The starting design is a nanobody (VHH) against a peptidase M15A C-terminal domain-containing protein from Pseudomonadota. All structures and outcomes here are computed predictions, and real binding may differ.

Target sequence: MNLKLSFHPEFCQDTLCHSDTALRCGLDNSCPPELLDNLGRLSALLGDIHRSLNICTGALKVNSGFRAEALNEKVGGVPNSQHCVGLAADVVCPEFGSPYDLALAIAQLPCEFDQLILEFGKWVHVSAAPLGQTPRRECLSIFSKDEGYLEGIVKR

Starting nanobody: QVQLQESGGGLVQAGGSLRLSCAASGTIVSKHKMGWYRQAPGKEREFVATIQHLDYANYADSVKGRFTISRDNAKNTVYLQMNSLKPEDTAVYYCAVRVLPRGEYTDEMSYWGQGTQVTVSS

Backbone model:
Amino acid sequence: MNLKLSFHPEFCQDTLCHSDTALRCGLDNSCPPELLDNLGRLSALLGDIHRSLNICTGALKVNSGFRAEALNEKVGGVPNSQHCVGLAADVVCPEFGSPYDLALAIAQLPCEFDQLILEFGKWVHVSAAPLGQTPRRECLSIFSKDEGYLEGIVKR
Amino acid sequence: QVQLQESGGGLVQAGGSLRLSCAASGTIVSKHKMGWYRQAPGKEREFVATIQHLDYANYADSVKGRFTISRDNAKNTVYLQMNSLKPEDTAVYYCAVRVLPRGEYTDEMSYWGQGTQVTVSS
């Protein structure tokens, strides 16, 4: 049920659910109604980031937002991924800088992200906390699955 | 070998203040998530505060506004400043560190100190 959610125009359902991989593979990546509150919280977080960093319209690109379970498996996502519950997006903003530059800038904002992860040096994973949970504002980096997660936004 | 040593506990009257210290060896406090937890007699250990990347701190609702976690990277030490203490704050206080294991993520703390007793009298 969509309880009067207000999605940020730059981060609407279509943007947050779009997946080129899902289209190529014939997978349904529509967000279930029970997760729309989560997706709305993610949209608001991304809007806060977009405004706080004074990013031009359209320049903060969502490479991956909501991922249905089948899509998550297809792209090699971890089990229990925050993407699968509509709380995470992988973003880039080349106009702003490298993924490292973007991650570090977001880390210094007062916005209420739950996790902020510099992934493989290629994009920034940002997530909102579930309703009723205090955002952790946890900052991590991962450059390979074998090395695993590192504390903080690490420059490589 | 990671070791955490708490100090600064003691007896204090309600409304008073204490500062706990946690001296670390075998790890670098600025590189890891550090935290304070407490356990009253007959109760489960509970979260008090954490400090992480860029010195961002999280607090349990029961201590928010009264307690402050901080760290001194030069001394490799984490602090808990406890103000406006209440009898309900009486507990053994533990310092903890998360050292992320290679190849996997965990939300759990990896190493714990021996604890320091805080007693708040009315």
């Amino acid at each position: 049920m969509n309880l009067k959610l207000s999605f940020h125009p730059e981060f609407c359902q279509d943007t947050l659910c779009h997946s080129d991989t899902a289209l190529r593979c014939g997978l349904d990546n529509s967000c279930p109604p029970e997760l729309l509150d989560n997706l709305g919280r993610l949209s608001a977080l991304l809007g806060d980031i977009h405004r706080s960093l004074n990013i031009c319209t359209g320049a903060l690109k969502v490479n991956s937002g909501f991922r249905a379970e089948a899509l998550n498996e297809k792209v090699g996502g971890v089990p229990n991924s925050q993407h699968c519950v509509g709380l995470a997006a992988d973003v880039v903003c080349p106009e702003f800088g490298s993924p490292y530059d973007l991650a570090l800038a977001i880390a210094q904002l007062p916005c209420e992200f739950d996790q902020l992860i510099l992934e493989f040096g290629k994009w920034v994973h940002v997530s909102a906390a579930p309703l009723g949970q205090t955002p952790r504002r946890e900052c991590l980096s991962i450059f390979s699955k074998d090395e695993g997660y590192l504390e903080g936004i690490v420059k490589r | 070998q990671v070791q955490l040593q708490e100090s600064g506990g003691g007896l204090v009257q309600a409304g008073g203040s204490l500062r706990l210290s946690c001296a670390a060896s075998g790890t670098i406090v600025s590189k890891h998530k550090m935290g304070w937890y407490r356990q009253a007699p007959g109760k489960e250990r509970e979260f008090v505060a954490t400090i992480q990347h860029l010195d961002y701190a999280n607090y349990a609702d029961s201590v928010k506004g009264r307690f402050t976690i901080s760290r001194d990277n030069a001394k490799n030490t984490v602090y808990l400043q406890m103000n406006s203490l209440k009898p309900e704050d009486t507990a053994v206080y533990y310092c903890a560190v998360r050292v992320l294991p290679r190849g996997e993520y965990t939300d759990e703390m990896s190493y714990w100190g021996q604890g320091t007793q805080v007693t708040v009298s009315s």

Numbering is sequential along each chain, with no antibody scheme. The nanobody sits against the target's C-terminal stretch. In CDR2, Q52 and N58 hydrogen bond to the target backbone around R136 and R137, while H53, L54 and Y56 pack nearby. In CDR3, R98 forms salt bridges with target E138 and E151, G103 bonds to the backbone of target E147, and L100 and Y105 flank target Y149. This design is the first reference, and edits always refer to nanobody residues.

The first variant combines Y56T and L100Y, and is predicted to destabilize the complex greatly. In the reference, Y56 lies against target R137, and L100 against target Y149, L150 and E151. The variant has no reliable placement on the target, so its contacts cannot be read and neither edit can be blamed alone.

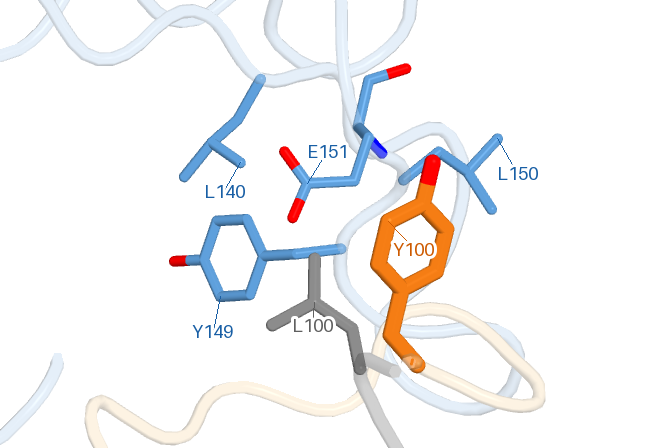
L100Y beside target L140, Y149, L150 and E151, with the variant overlaid on the reference pose, the old side chain gray, the new one orange and target residues blue. Dashes in these pictures mark polar contacts in a single prediction; the text counts only contacts that most of the models share.

Q52N with Y56Q also gives a large predicted destabilization, again without a dependable binding position. Asparagine is one carbon shorter than glutamine and may not reach the backbone of target R136 and R137. The other edit removes the ring resting on target R137. Either loss could be responsible.

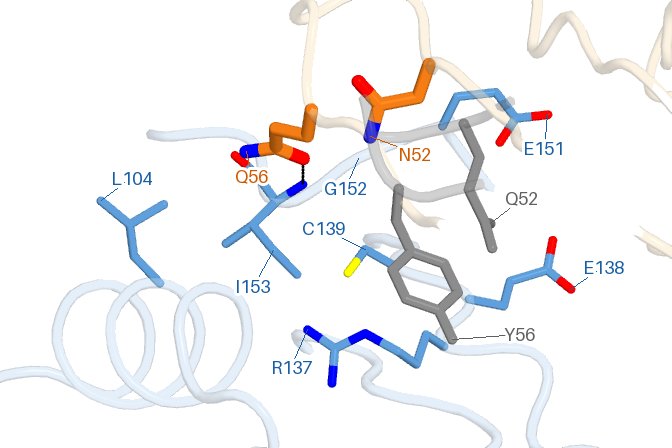
Q52N and Y56Q among target L104, R137, E138, C139 and E151 to I153.

Y105K, in CDR3, is predicted to destabilize the complex. The tyrosine hydrogen bonds to target R136 and E138 and packs against target E138, L140 and Y149. Lysine reaches target I117, L140 and Y149 but makes neither bond, and nanobody L100 loses touch with target L150. A flexible, charged chain is probably a poor substitute for a ring on this partly hydrophobic patch.

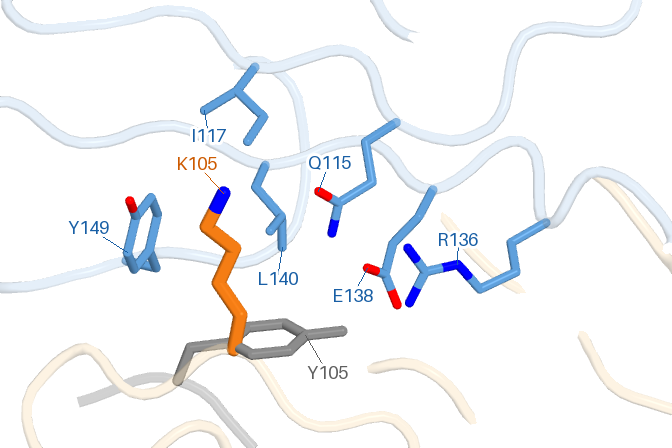
Y105K with target Q115, I117, R136, E138, L140 and Y149.

With R102M and D107I, the complex is expected to be far less stable. Both CDR3 residues make only glancing contact in the reference, R102 with target D146 and E147, and D107 with target R136. Each faces an opposite charge, so hydrophobic replacements may remove useful attraction. No trustworthy pose emerges to check this.

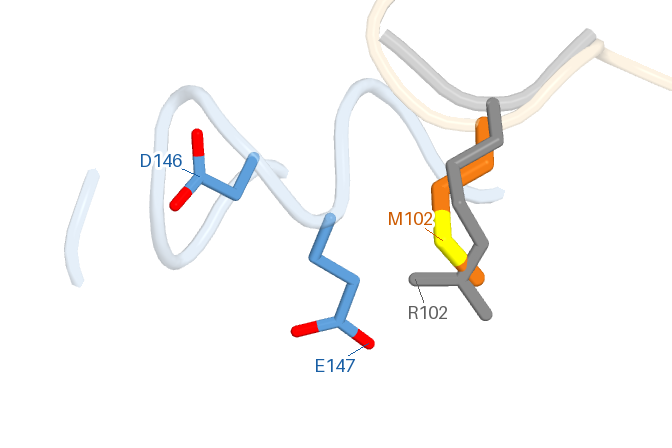
R102M near target D146 and E147.

The CDR1 edit K33M destabilizes the predicted complex. Lysine sits at the fringe of target E138 and E151, whereas methionine only grazes E151. Nanobody Q52 gains a bond to the backbone of target C139, but losing a positive charge beside these glutamates plausibly costs more.

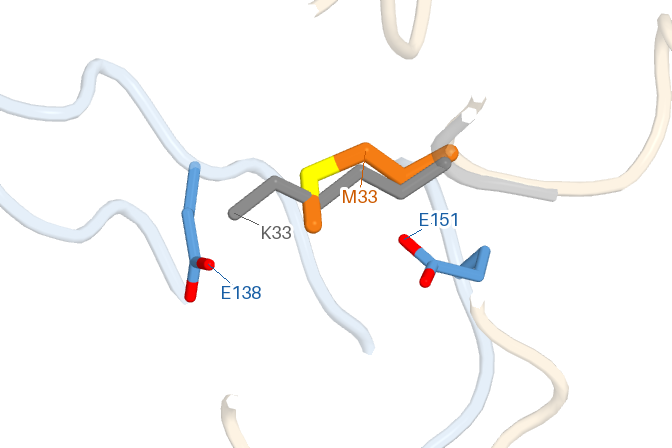
K33M near target E138 and E151.

N58R leaves predicted stability about the same. The asparagine's hydrogen bond to the backbone of target R136 gives way to light contact with target T134 to R136. Meanwhile nanobody K33 gains a salt bridge with target E138, and nanobody R102 bonds to the backbone of target D146. These shifts may offset the loss, and the reference stays unchanged.

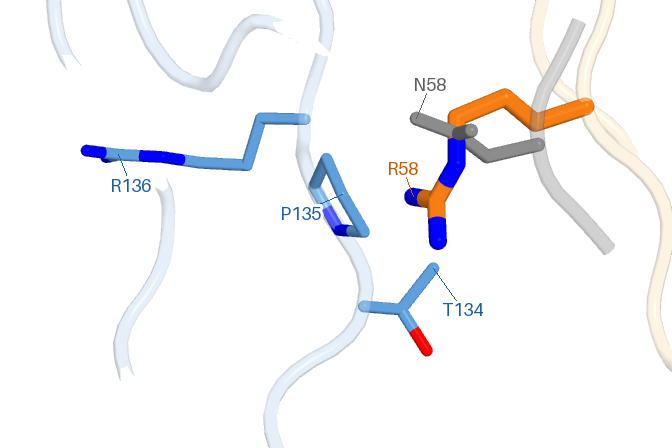
N58R beside target T134, P135 and R136.

Next comes H53V, which is predicted to stabilize the complex. Histidine packs against target C139 and G152, and valine against target E151. Its CDR2 neighbors adjust, with Q52 bonding to the backbone of target C139 and L54 moving from target A107 to C139. The gain may come from this reseating of the loop. H53V is carried into the reference.

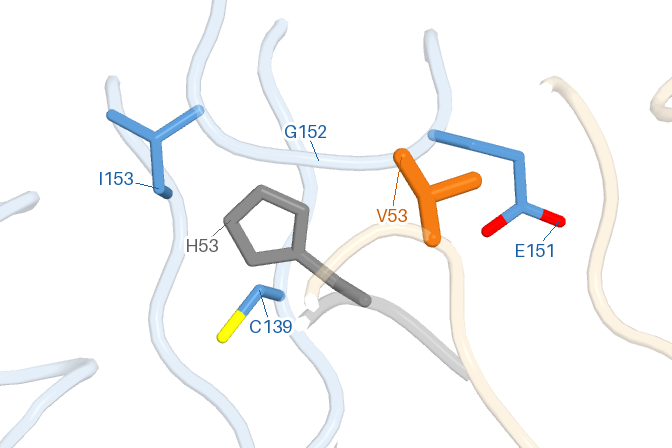
H53V with target C139, E151, G152 and I153.

Pairing K33R with V99K is expected to destabilize the complex. In the current reference K33 forms a salt bridge with target E138, which arginine preserves, and position 99 has no lasting target contact either way. The losses are in CDR2. Q52 gives up its bonds to the backbone of target R137 and C139, and N58 its bond to target R136, although Y56 now packs against R136. Which edit causes this is unresolved.

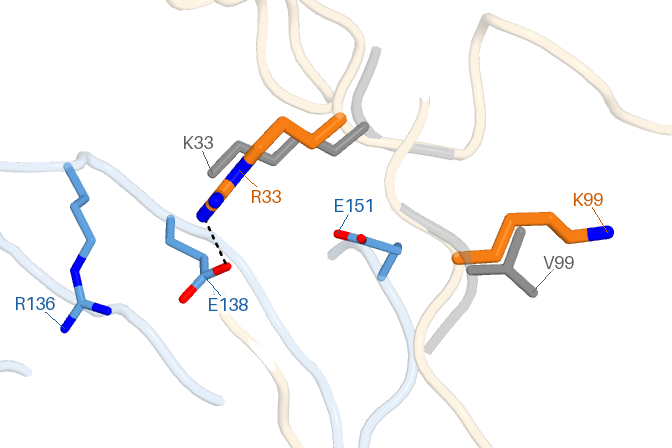
K33R and V99K, with target R136, E138 and E151.

For E104G, the prediction is a more stable complex. The CDR3 glutamate only brushes target Y149, and glycine similarly brushes target G148 and Y149, so the contacts do not explain the gain. Removing a negative charge near an acidic target loop could help, as could a more flexible backbone. The reference now carries H53V and E104G.

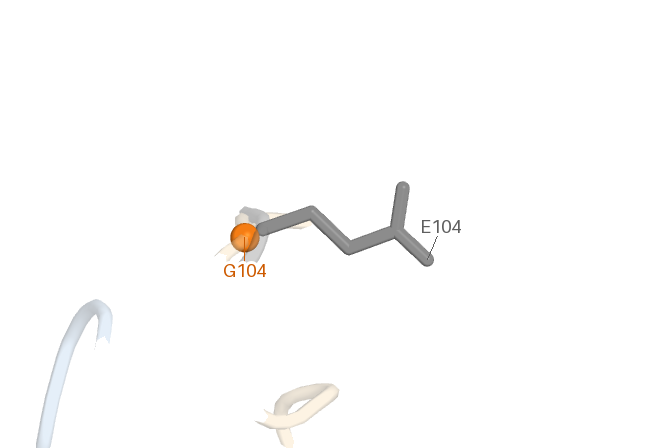
E104G, with no target residue near enough to be drawn.

Y105F together with D107Q has little effect on predicted stability, and is not kept. Phenylalanine still packs against target L140 and Y149 but cannot hydrogen bond to target R136 and E138. Glutamine gives up the salt bridge that D107 now makes with target R136, but also removes a negative charge close to target E138, which nanobody K33 pairs with in this variant. The hydroxyl appears dispensable here, though the edits may compensate for each other.

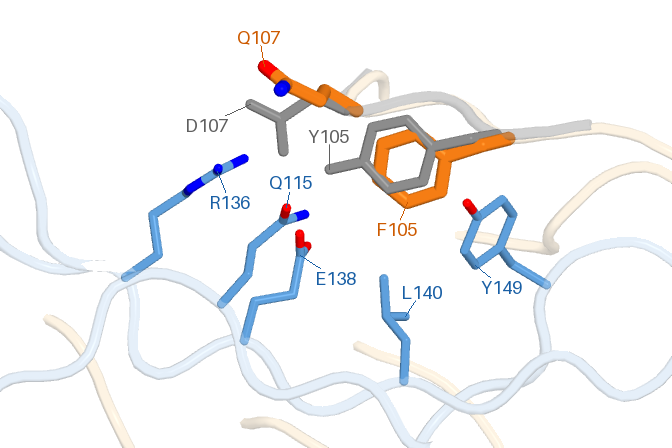
Y105F and D107Q with target Q115, R136, E138, L140 and Y149.

Y56F plus Y105N is predicted to destabilize the complex severely. Phenylalanine keeps the packing against target R137, but asparagine holds none of the contacts of Y105, and nanobody G103 loses its backbone bond to target E147. New contacts from nanobody K33 and Q52 to target E138, and from T106 to target L140, do not make up for this. The missing ring at 105 is the likelier cause, although the pair does not isolate it.

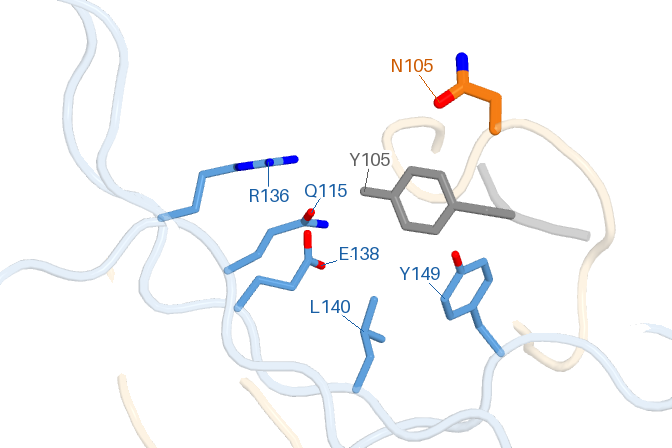
Y105N with target Q115, R136, E138, L140 and Y149.

The variant with V53Y and Y56H is predicted to stabilize the complex. Tyrosine at 53 trades valine's contact with target E151 for packing across target C139, G152 and I153. Histidine at 56 still lies against target R137, now hydrogen bonding to its side chain and to the backbone of target A107 and R137. Nanobody L54 returns from target C139 to A107, and Q52 releases C139. Broader packing and a ring with polar nitrogens could both contribute. Both edits join E104G in the reference.

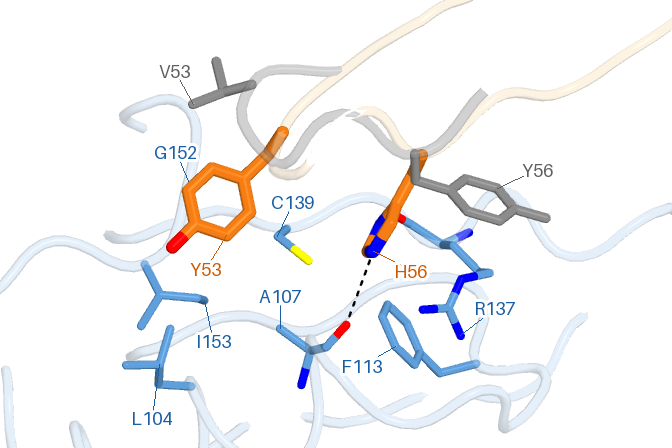
V53Y and Y56H among target L104, A107, F113, R137, C139, G152 and I153.

Y53M lowers the predicted stability. Methionine packs against target E151 and G152, leaving C139 and I153. Nanobody L54 loses target A107, and H56 shifts its packing from target R137 to A107. Tyrosine seems to seat this version of CDR2 better. A ring alone is not the explanation, since valine outdid histidine here earlier.

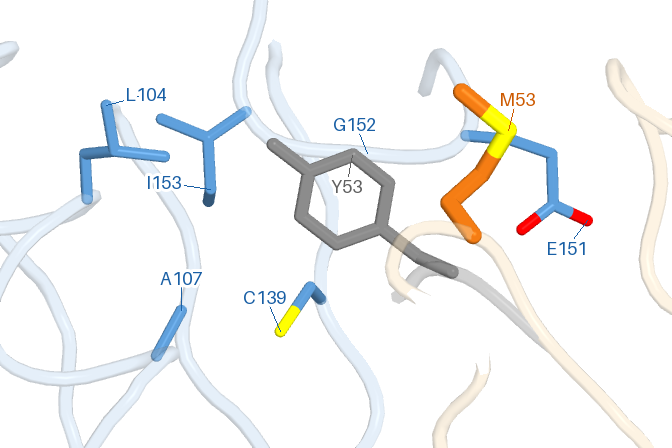
Y53M with target L104, A107, C139, E151, G152 and I153.

L100S brings a large predicted destabilization. Serine hydrogen bonds to the backbone of target Y149 but loses leucine's packing along target Y149 to E151. Over in CDR2, H56 also loses its hydrogen bonds to target A107 and R137. This suggests that leucine's nonpolar bulk helps position the whole nanobody.

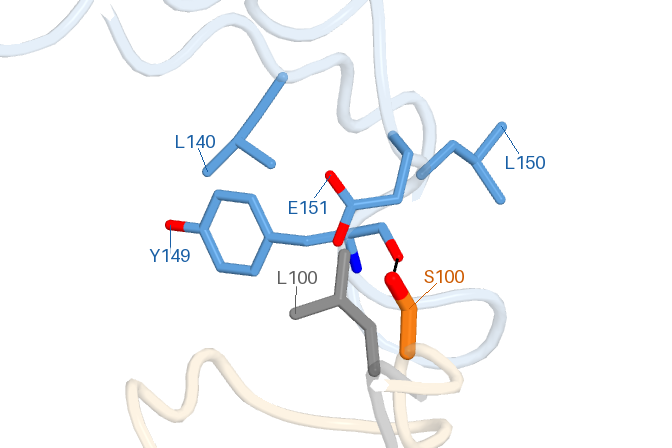
L100S beside target L140, Y149, L150 and E151.

L100Y, this time alone, is expected to destabilize the complex, though less severely than serine. Tyrosine hydrogen bonds to target E138 and E151 and packs against target L140 and Y149, but leaves L150. The H56 hydrogen bonds disappear again. The larger side chain may shift the fit enough to outweigh its new bonds.

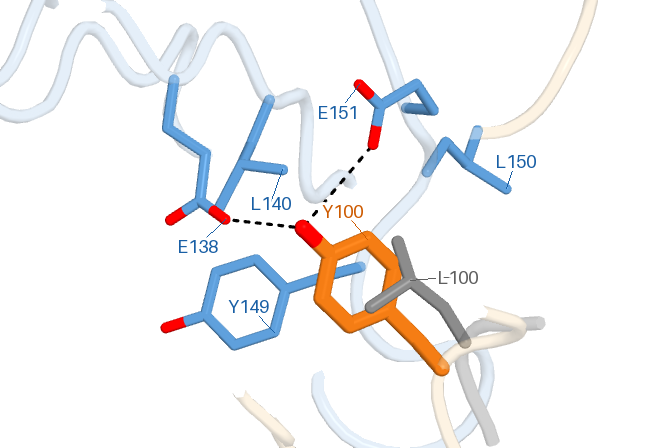
L100Y with target E138, L140, Y149, L150 and E151.

The best design overall is the last reference, which differs from the start by H53Y, Y56H and E104G. Its interface is modelled confidently, and its complex is predicted to be far more stable than the starting one.

Final nanobody: QVQLQESGGGLVQAGGSLRLSCAASGTIVSKHKMGWYRQAPGKEREFVATIQYLDHANYADSVKGRFTISRDNAKNTVYLQMNSLKPEDTAVYYCAVRVLPRGGYTDEMSYWGQGTQVTVSS

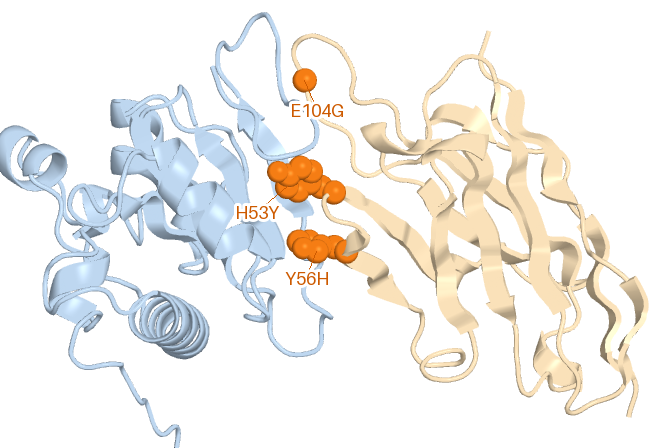
The final complex, with the target pale blue, the nanobody pale orange and side chains that differ from the start as orange spheres.

Against this target, the predictions favor a CDR3 with leucine at 100 along target Y149 to E151, and an aromatic ring at 105 against target L140 and Y149. They prefer glycine to glutamate at 104, and in the final model G103 and G104 bond backbone to backbone with target D146, E147 and Y149. In CDR2 they favor tyrosine at 53 over target C139, G152 and I153, together with histidine at 56 bonding to target A107 and R137. Q52 and N58 hold the target backbone at R136 and R137, though 58 tolerates arginine. Positive charge appears to suit target E138 and E151, supplied by K33 and the unedited R98.

The predictions argue against methionine at 33 or 53, serine or tyrosine at 100, and lysine at 105. Asparagine at 52 or 105, threonine or glutamine at 56, and hydrophobic replacements for R102 and D107 also merit caution, although each appears only alongside another edit.